Target, a transcriptional regulator of the HxlR family from Bacillota (possibly one domain of it): MPSIQQNESLPLEYTLALVSGKWKLLILYFLLTQRVMRYGELKRSVTGITHKMLSMQLKELELDGLIQRKEYRQIPPRVDYSLTPLGNTLQPMIAQMYDWGKENMTRDALGFETTAEEARAFTLF
Starting binder, a 65-residue minibinder: SELTEKIESMSDKEKEKKLKELSKEIKENKGNKYEEFFDDLGAYDDPVEQILKLEEVMKAEGLDQ

Folding the sequences together gives this model.
């Protein structure tokens, strides 16, 4: 649960408090797509993240209730990360962000303008 | 535990040195068998805990002194 009180805050500010930054949405994306991941798998998947940053981001996401950490008492020890039920509710938002990025990266790389059909697709709000 | 208390009493530099020594010994004796475990050490945010996990592997492999 975020610590922000609900009175004068914009709902978007609440969301930003939970998922802002360079890394959190990427971590959540991989956990949405892979369901359960080890620390090392996340480290390799989130290109460019340092161990220090990954550890910190995972701890914050866990404290905010978006991911859960499970330690297996075995030799060698193992720790898995997965989304909580609350974290899973972010799936539509993250999927939309992914799709928007995919569409607009391609448009920028090819240098073409938005067509009428593409503009209509963006009016789903 | 006695091991936990011993490790907790170490300075930060002693802990860092211990982490490197244990990791090196496991790798030299077991090659890449524990590669994923080493990659996962960042899941433990306390050097004391990291050392304890390495000691568990050392004991299981008969590498402890």

HxlR-family regulators are DNA-binding proteins of the winged helix-turn-helix type. The site considered here combines a basic, polar helical stretch (Arg38, Tyr39, Gly40, Glu41, Arg44), the helical residues Ser55 and Lys59, a loop with Ile75, Pro76 and Pro77, and strand residues Arg69, Glu71, Arg78, Val79 and Tyr81. All structures and outcomes below are computed by a structure prediction model; no experiment has tested them.

In the starting model, the binder's third helix supplies most of the contacts. Its Glu36 and Asp40 form salt bridges with the target's Arg38, and its Asp39 does so with Arg44. Tyr34 and Phe37 rest on the target's prolines, while Ala43 and Tyr44 lie against the strands. The backbones of Gly42 and Ala43 hydrogen-bond to the target's Ser55 and Arg69. Asp45, in the following loop, pairs with Lys59. On the fourth helix, Lys53 pairs with Glu71, and Val57 and Ala60 touch the proline loop. Each variant below is compared with the working design, the best so far, which is replaced only by a variant predicted to bind better.

In the Tyr34→Ile, Tyr44→Ile, Glu49→Lys variant, the binder's predicted hold on the target is much weaker. In the working design Tyr34 covers the target's Pro76, Tyr44 lies against Glu71 and Val79, and Glu49 sits unfavorably near Glu71, a like charge. The new pose is too uncertain to show what replaces these contacts. Losing two aromatic rings probably costs more than the charge reversal at 49 could return.

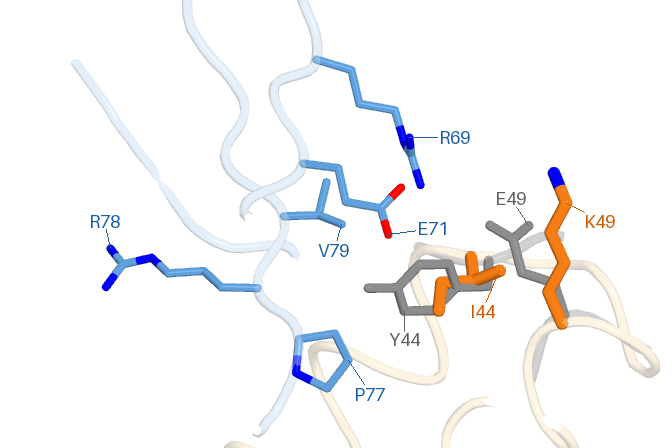
Tyr44→Ile and Glu49→Lys laid onto the earlier design's pose, near the target's Arg69, Glu71, Pro77, Arg78 and Val79 (old side chains gray, new ones orange, target residues blue). Each close-up shows one of several predicted models, with close polar atoms joined by dashes; the description keeps to bonds found in a majority of the models.

There is reason to expect that Phe37→Gln with Lys53→Tyr makes binding to the target much weaker. Phe37 packs on the target's Pro76 and Pro77; Lys53 forms a salt bridge with Glu71 and touches Pro77, though it also lies near the like-charged Arg73. No reliable new contacts can be read. A likely reason is that glutamine is a polar substitute for a ring on proline, while tyrosine cannot supply lysine's charge.

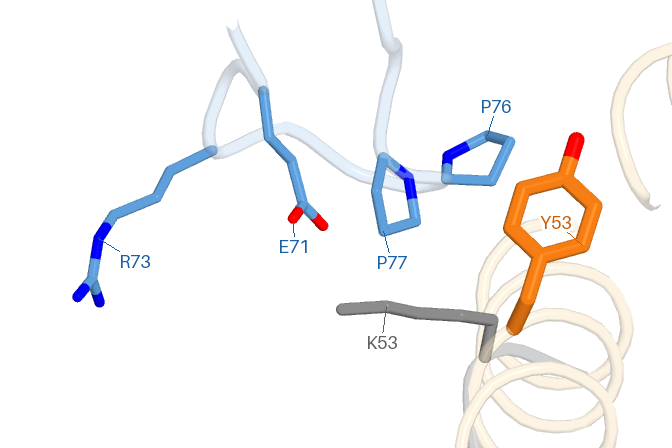
Lys53→Tyr beside the target's Glu71, Arg73, Pro76 and Pro77.

Tyr34→Met, Asp39→Gln and Lys53→Gln together are predicted to make binding much weaker. The working design has Tyr34 on the target's Pro76, Asp39 paired with Arg44, and Lys53 paired with Glu71. The model does not settle on a pose for the variant. Neutral glutamine cannot form a salt bridge, so two charge pairs are probably forfeited, but the share of each swap is unknown.

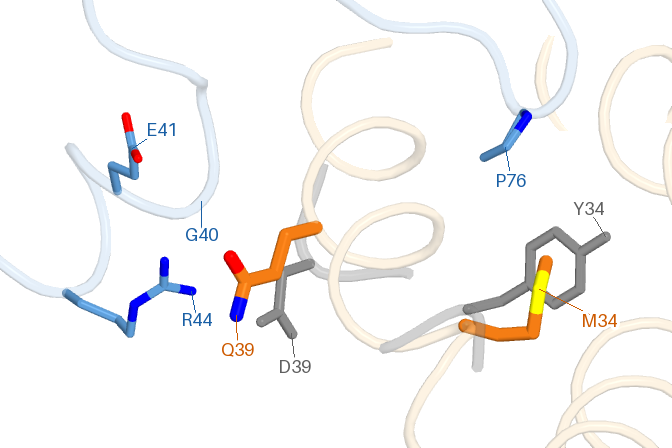
Asp39→Gln and Tyr34→Met laid onto the earlier design's pose, near the target's Gly40, Glu41, Arg44 and Pro76.

With Asp45→Gln and Lys53→Asn, binding is predicted to come out weaker than for the working design. Asp45 gives up its salt bridge with the target's Lys59; Gln45 instead packs on Ser55 and hydrogen-bonds to its backbone. Asn53 still touches Pro77 but no longer pairs with Glu71, and the binder's Tyr44 also loses its contact with Glu71. The new polar contact probably does not repay two lost charge pairs.

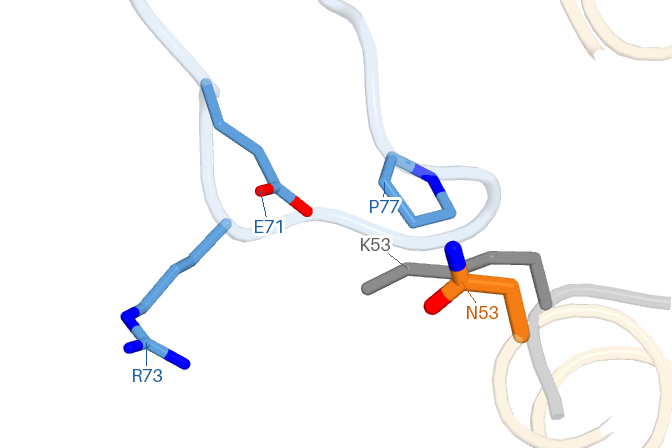
Lys53→Asn beside the target's Glu71, Arg73 and Pro77.

The binder with Phe37→Trp, Asp45→Gln and Lys53→His is predicted to underperform the working design. Trp37 keeps Phe37's packing on the target's Pro76 and Pro77 and adds a hydrogen bond to the backbone of Pro77. Gln45 exchanges the Lys59 salt bridge for contact with Ser55, and His53 keeps only the packing on Pro77. Glu36 and Asp40 also lose their packing on Arg38. The salt bridges lost at 45 and 53 may outweigh what tryptophan gains.

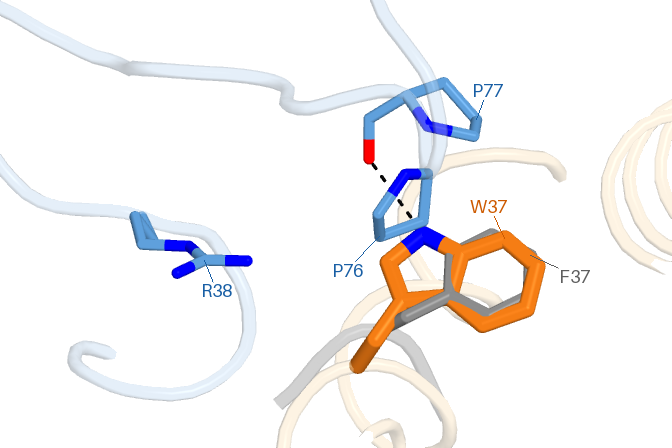
Phe37→Trp beside the target's Arg38, Pro76 and Pro77.

Phe37→Gln, Lys53→Arg and Glu56→Ile may render the binder, relative to the working design, far less potent at binding the target, according to the prediction. Phe37 and Lys53 hold their usual places on the two prolines and Glu71, whereas Glu56 has only marginal contact with the target's Ile75 and Pro77. The variant's pose is unresolved. Arginine preserves the positive charge at 53, so the polar side chain at 37 is a more plausible culprit, though this is not isolated.

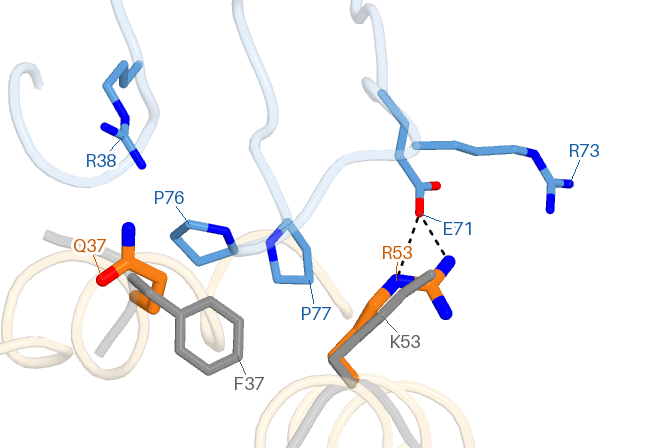
Lys53→Arg and Phe37→Gln near the target's Arg38, Glu71, Arg73, Pro76 and Pro77.

In the Asp39→Glu, Val57→Ile variant, the binder's hold on the target is predicted to be stronger. Glu39 keeps the salt bridge that Asp39 makes with the target's Arg44, as its unchanged charge allows. Ile57 has a looser contact with Pro76 than Val57 does. The listed contacts therefore do not explain the gain, and neither swap can be given the credit. Both are carried into the working design.

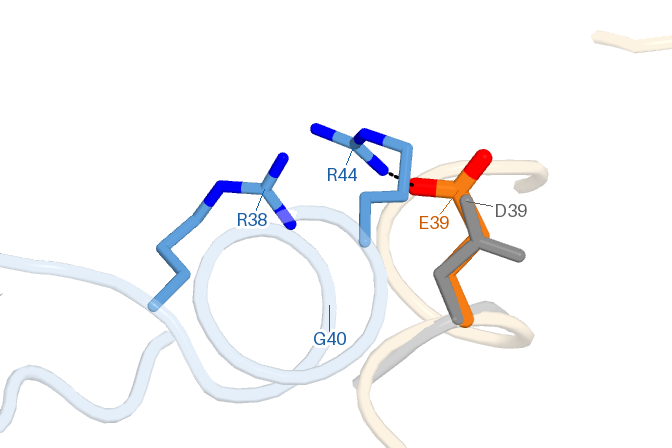
Asp39→Glu beside the target's Arg38, Gly40 and Arg44.

There is reason to expect that Phe37→Ile, Tyr44→Ile and Ala60→Leu make binding to the target much weaker. Before the swaps, Phe37 packs on the target's Pro76 and Pro77, Tyr44 on Val79, and the small Ala60 on Ile75. No dependable contacts emerge afterwards. All three new residues are greasy, so hydrophobicity alone does not appear to be enough; the loss of two aromatic rings is a likely contributor.

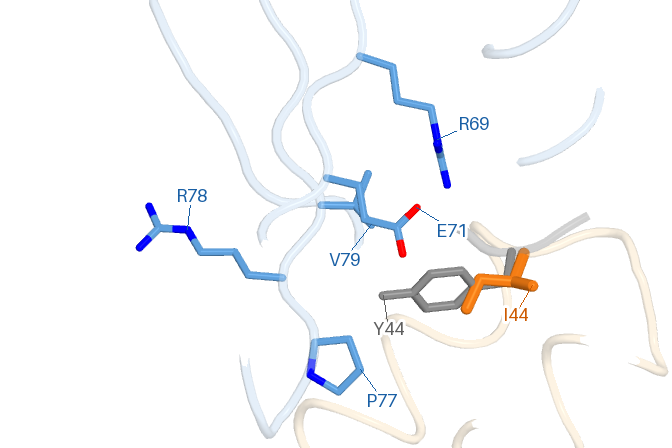
Tyr44→Ile beside the target's Arg69, Glu71, Pro77, Arg78 and Val79.

Glu36→Asp, Glu39→Asp and Asp45→Gly are together predicted to make binding stronger. Asp36 keeps the packing and salt bridge with the target's Arg38 and adds a hydrogen bond from its own backbone. Asp39, the starting residue restored, now pairs with both Arg38 and Arg44. Gly45 gives up the salt bridge with Lys59. Elsewhere, Lys33 gains contact with Pro76 and Tyr44 with Pro77, Glu49 is no longer close to Glu71, and Phe37 and Lys53 lose some proline packing. The tighter acidic grip on the arginines may explain the gain, but the swaps are not separated. All three join the working design, which also retains Ile57.

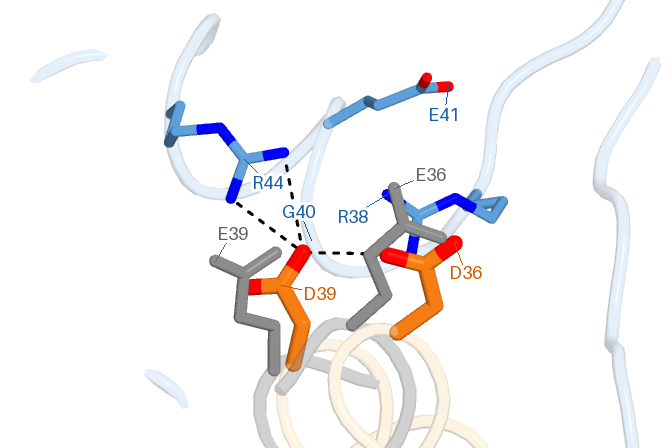
Glu39→Asp and Glu36→Asp near the target's Arg38, Gly40, Glu41 and Arg44.

With Phe37→Leu and Asp40→Glu, binding is predicted to come out far weaker than for the working design. Phe37 now packs on the target's Pro77 alone. Asp40 touches Arg38 and Tyr39, pairs with Arg38, and its side chain hydrogen-bonds to the backbone of Gly40. The new pose is unclear. Glutamate keeps the charge but is longer, which may disturb this combination of contacts; leucine also removes a ring.

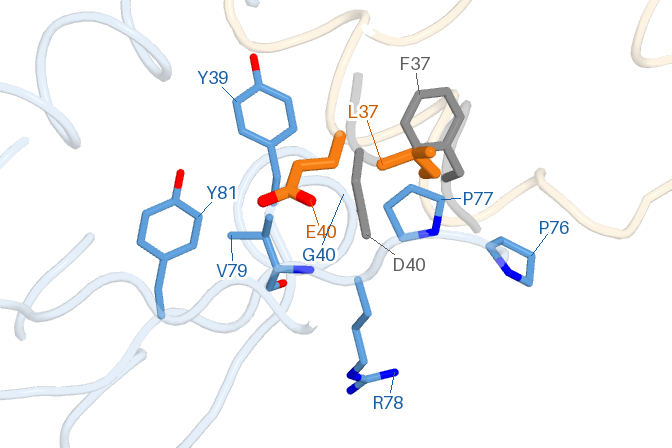
Asp40→Glu and Phe37→Leu laid onto the earlier design's pose, near the target's Tyr39, Gly40, Pro76, Pro77, Arg78, Val79 and Tyr81.

The binder with Asp36→Glu, Gly42→Tyr and Asp46→Phe is predicted to underperform the working design by a wide margin. Asp36 holds the target's Arg38 through both backbone and side chain, Gly42's backbone hydrogen-bonds to Ser55, and Asp46 has no steady contact. What follows the swaps cannot be read with confidence. A bulky tyrosine in place of glycine plausibly crowds a close approach.

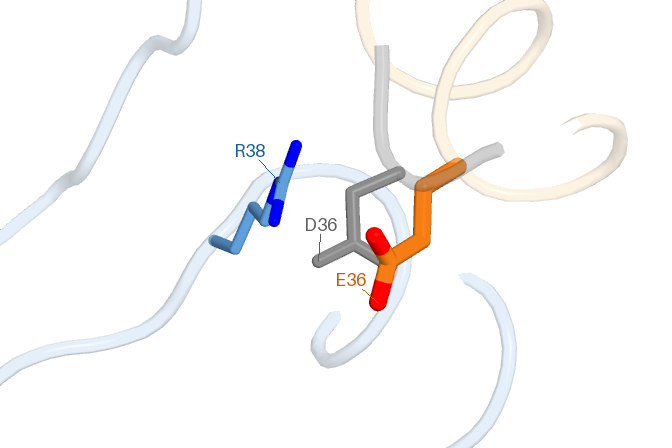
Asp36→Glu beside the target's Arg38.

Asp36→Glu, Phe37→Asp and Gln50→Tyr may render the binder, relative to the working design, far less potent at binding the target, the model suggests. The first two positions hold the target's Arg38 and Pro77; Gln50 makes no steady contact. The variant has no trustworthy pose. A charged aspartate is a poor replacement for a ring packed on proline, which probably contributes.

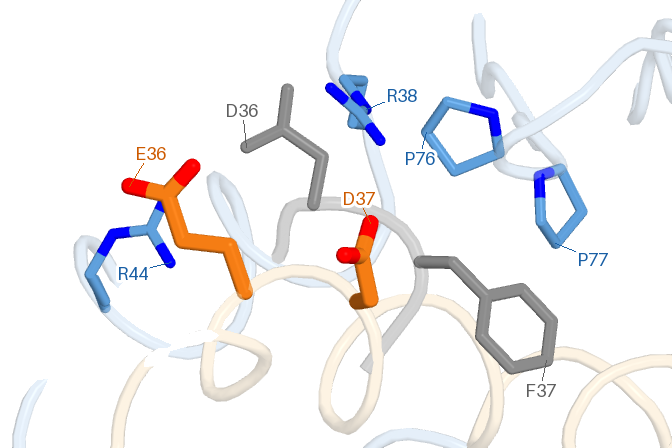
Asp36→Glu and Phe37→Asp near the target's Arg38, Arg44, Pro76 and Pro77.

In the Asp46→Phe, Gln50→Tyr variant, the binder's predicted hold on the target is much weaker. Neither original residue steadily touches the target, and the new pose is not defined. The contacts give no explanation. This variant does show that the pair is harmful in the model without any other swap.

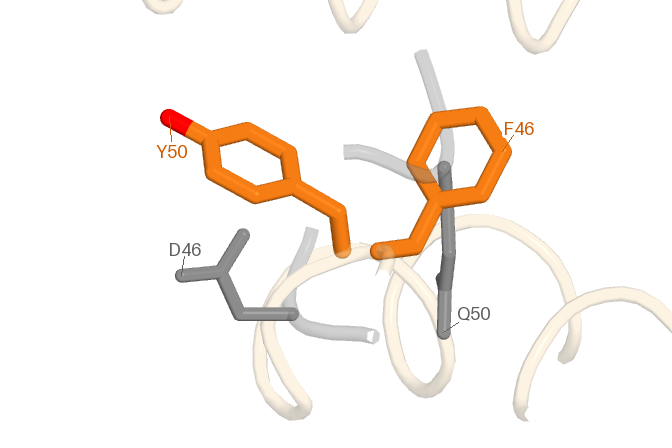
Asp46→Phe and Gln50→Tyr, with no target residue close enough to be drawn.

There is reason to expect that Lys33→Met, Tyr34→Ile and Ala43→Leu make binding to the target much weaker. Lys33 and Tyr34 both pack on the target's Pro76. Ala43 nestles against Tyr39, Val79 and Tyr81, and its backbone hydrogen-bonds to Arg69. The resulting arrangement is uncertain. Leucine's extra bulk may not fit where alanine sits so close, but the three effects are not separated.

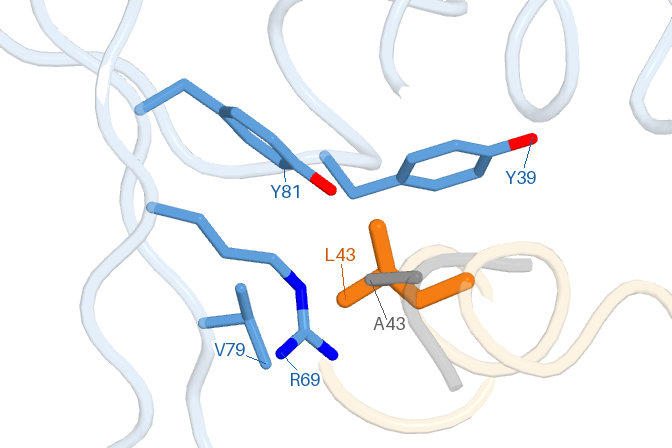
Ala43→Leu beside the target's Tyr39, Arg69, Val79 and Tyr81.

Lys30→Ala, Asp36→Glu and Ile57→Val are together predicted to make binding weaker. Position 30 has no steady contact before or after. Glu36 keeps its packing and salt bridge with the target's Arg38 but loses the backbone hydrogen bond, and Asp39 no longer pairs with Arg38. Val57 still packs on Pro77. Lys53 and Ala60 gain loop contacts, while Tyr44 loses Pro77. The looser hold on Arg38 is the likeliest cost.

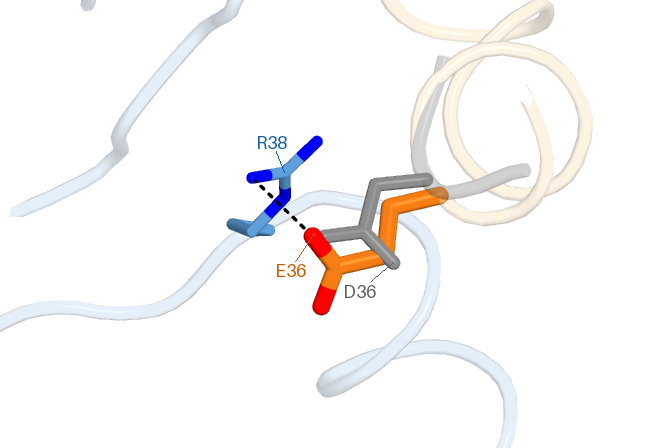
Asp36→Glu beside the target's Arg38.

With Lys33→Asp, Asp36→Tyr and Gly45→Gln, binding is predicted to come out far weaker than for the working design. Asp33 and Tyr36 keep only faint contact with the target's Pro76 and Arg38. Gln45 gains packing on Ser55 and Lys59 and a hydrogen bond to the backbone of Ser55. However, Asp39 loses its pairing with Arg38, and Glu49 again lies near Glu71. Tyrosine lacks the negative charge that suits Arg38, a probable part of the loss.

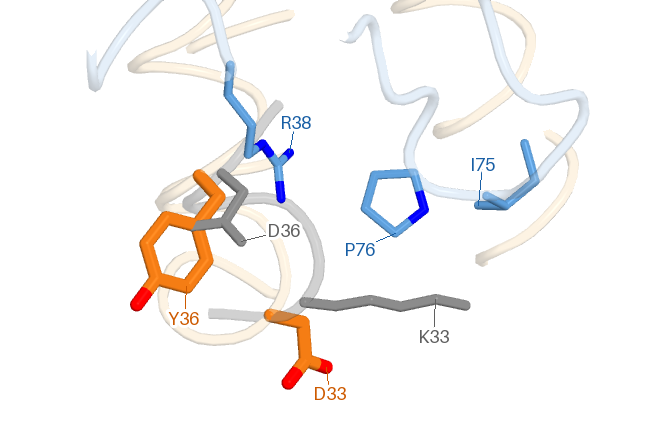
Asp36→Tyr and Lys33→Asp near the target's Arg38, Ile75 and Pro76.

The binder with Asp39→Phe and Asp40→His is predicted to underperform the working design by a wide margin. Asp39 pairs with the target's Arg38 and Arg44, and Asp40 with Arg38. No firm replacement contacts are visible. Both swaps remove a negative charge facing arginine, which probably explains much of the loss.

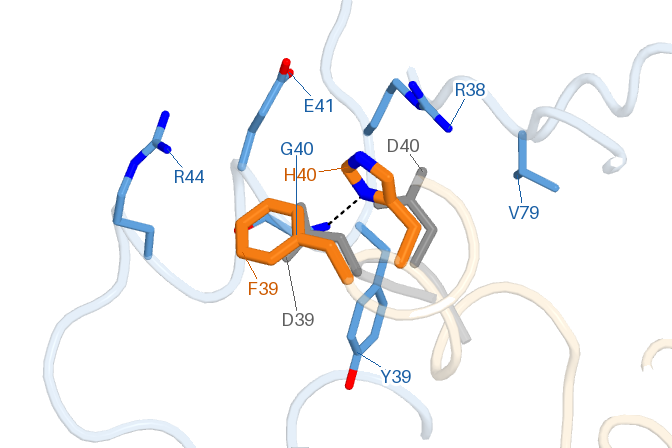
Asp40→His and Asp39→Phe near the target's Arg38, Tyr39, Gly40, Glu41, Arg44 and Val79.

Ala43→Tyr and Glu49→Tyr may render the binder, relative to the working design, far less potent at binding the target, by the model's estimate. Tyr43 still packs on Tyr39 and Val79 and hydrogen-bonds to Arg69 and Glu71, but loses Tyr81. Glu49's faint contact with Lys59 disappears. Nearby, Gly42 loses its backbone hydrogen bond to Ser55, and Asp40 its packing on Tyr39. Tyrosine's size may displace the helix from these neighbors.

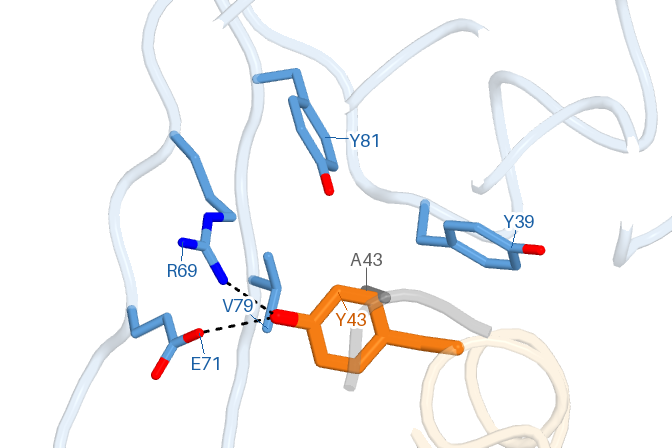
Ala43→Tyr beside the target's Tyr39, Arg69, Glu71, Val79 and Tyr81.

In the Asp40→Tyr, Glu49→Thr variant, the binder's predicted hold on the target is much weaker. Asp40 again stands to lose its salt bridge with Arg38 and its side-chain hydrogen bond to the backbone of Gly40; Glu49 has little contact to lose. The pose is unresolved, but the missing negative charge at 40 is a reasonable explanation.

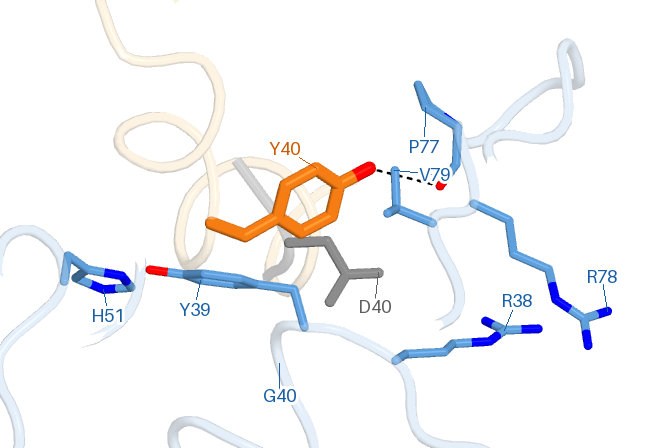
Asp40→Tyr beside the target's Arg38, Tyr39, Gly40, His51, Pro77, Arg78 and Val79.

The working design at this point is the final one, and it is predicted to bind far more strongly than the starting binder. It differs by Glu36→Asp, Asp45→Gly and Val57→Ile; position 39 is aspartate again.

Final design: SELTEKIESMSDKEKEKKLKELSKEIKENKGNKYEDFFDDLGAYGDPVEQILKLEEIMKAEGLDQ

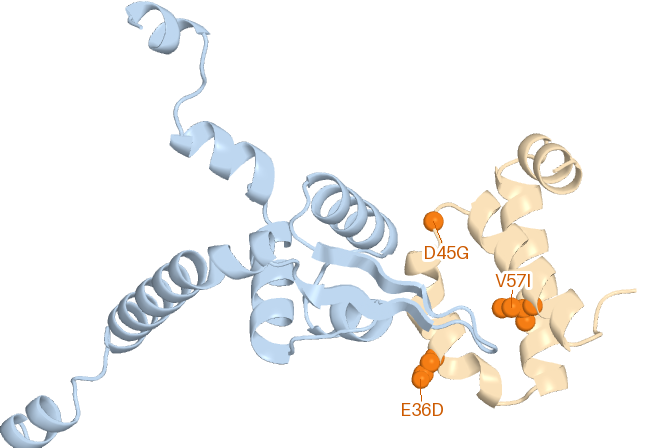
The whole final complex, target pale blue and binder pale orange, with the side chains that differ from the start as orange spheres.

The predictions favor a binder helix that presents acids to the target's Arg38 and Arg44. Aspartate at 36, 39 and 40 fills this role in the final model. At 39 glutamate also appears in an improved variant, whereas at 36 and 40 every variant that replaces aspartate is predicted to be weaker, always alongside other swaps. The proline loop favors aromatic side chains: Tyr34, Phe37 and Tyr44 are never replaced without a predicted loss, and tryptophan at 37 keeps the packing but comes in a weaker combination. Small residues suit 42 and 43, where the backbone bonds to Ser55 and Arg69; larger ones there accompany large losses. Lysine at 53 suits Glu71, and no substitute tried there does better, even arginine, though none is tested alone. Isoleucine at 57 and glycine at 45 belong to improved combinations, but their own effects remain open. The things to avoid are neutral or bulky replacements for the acids, polar or merely aliphatic ones for the rings, and paired aromatics at 46 and 50, whose predicted harm the contacts do not explain.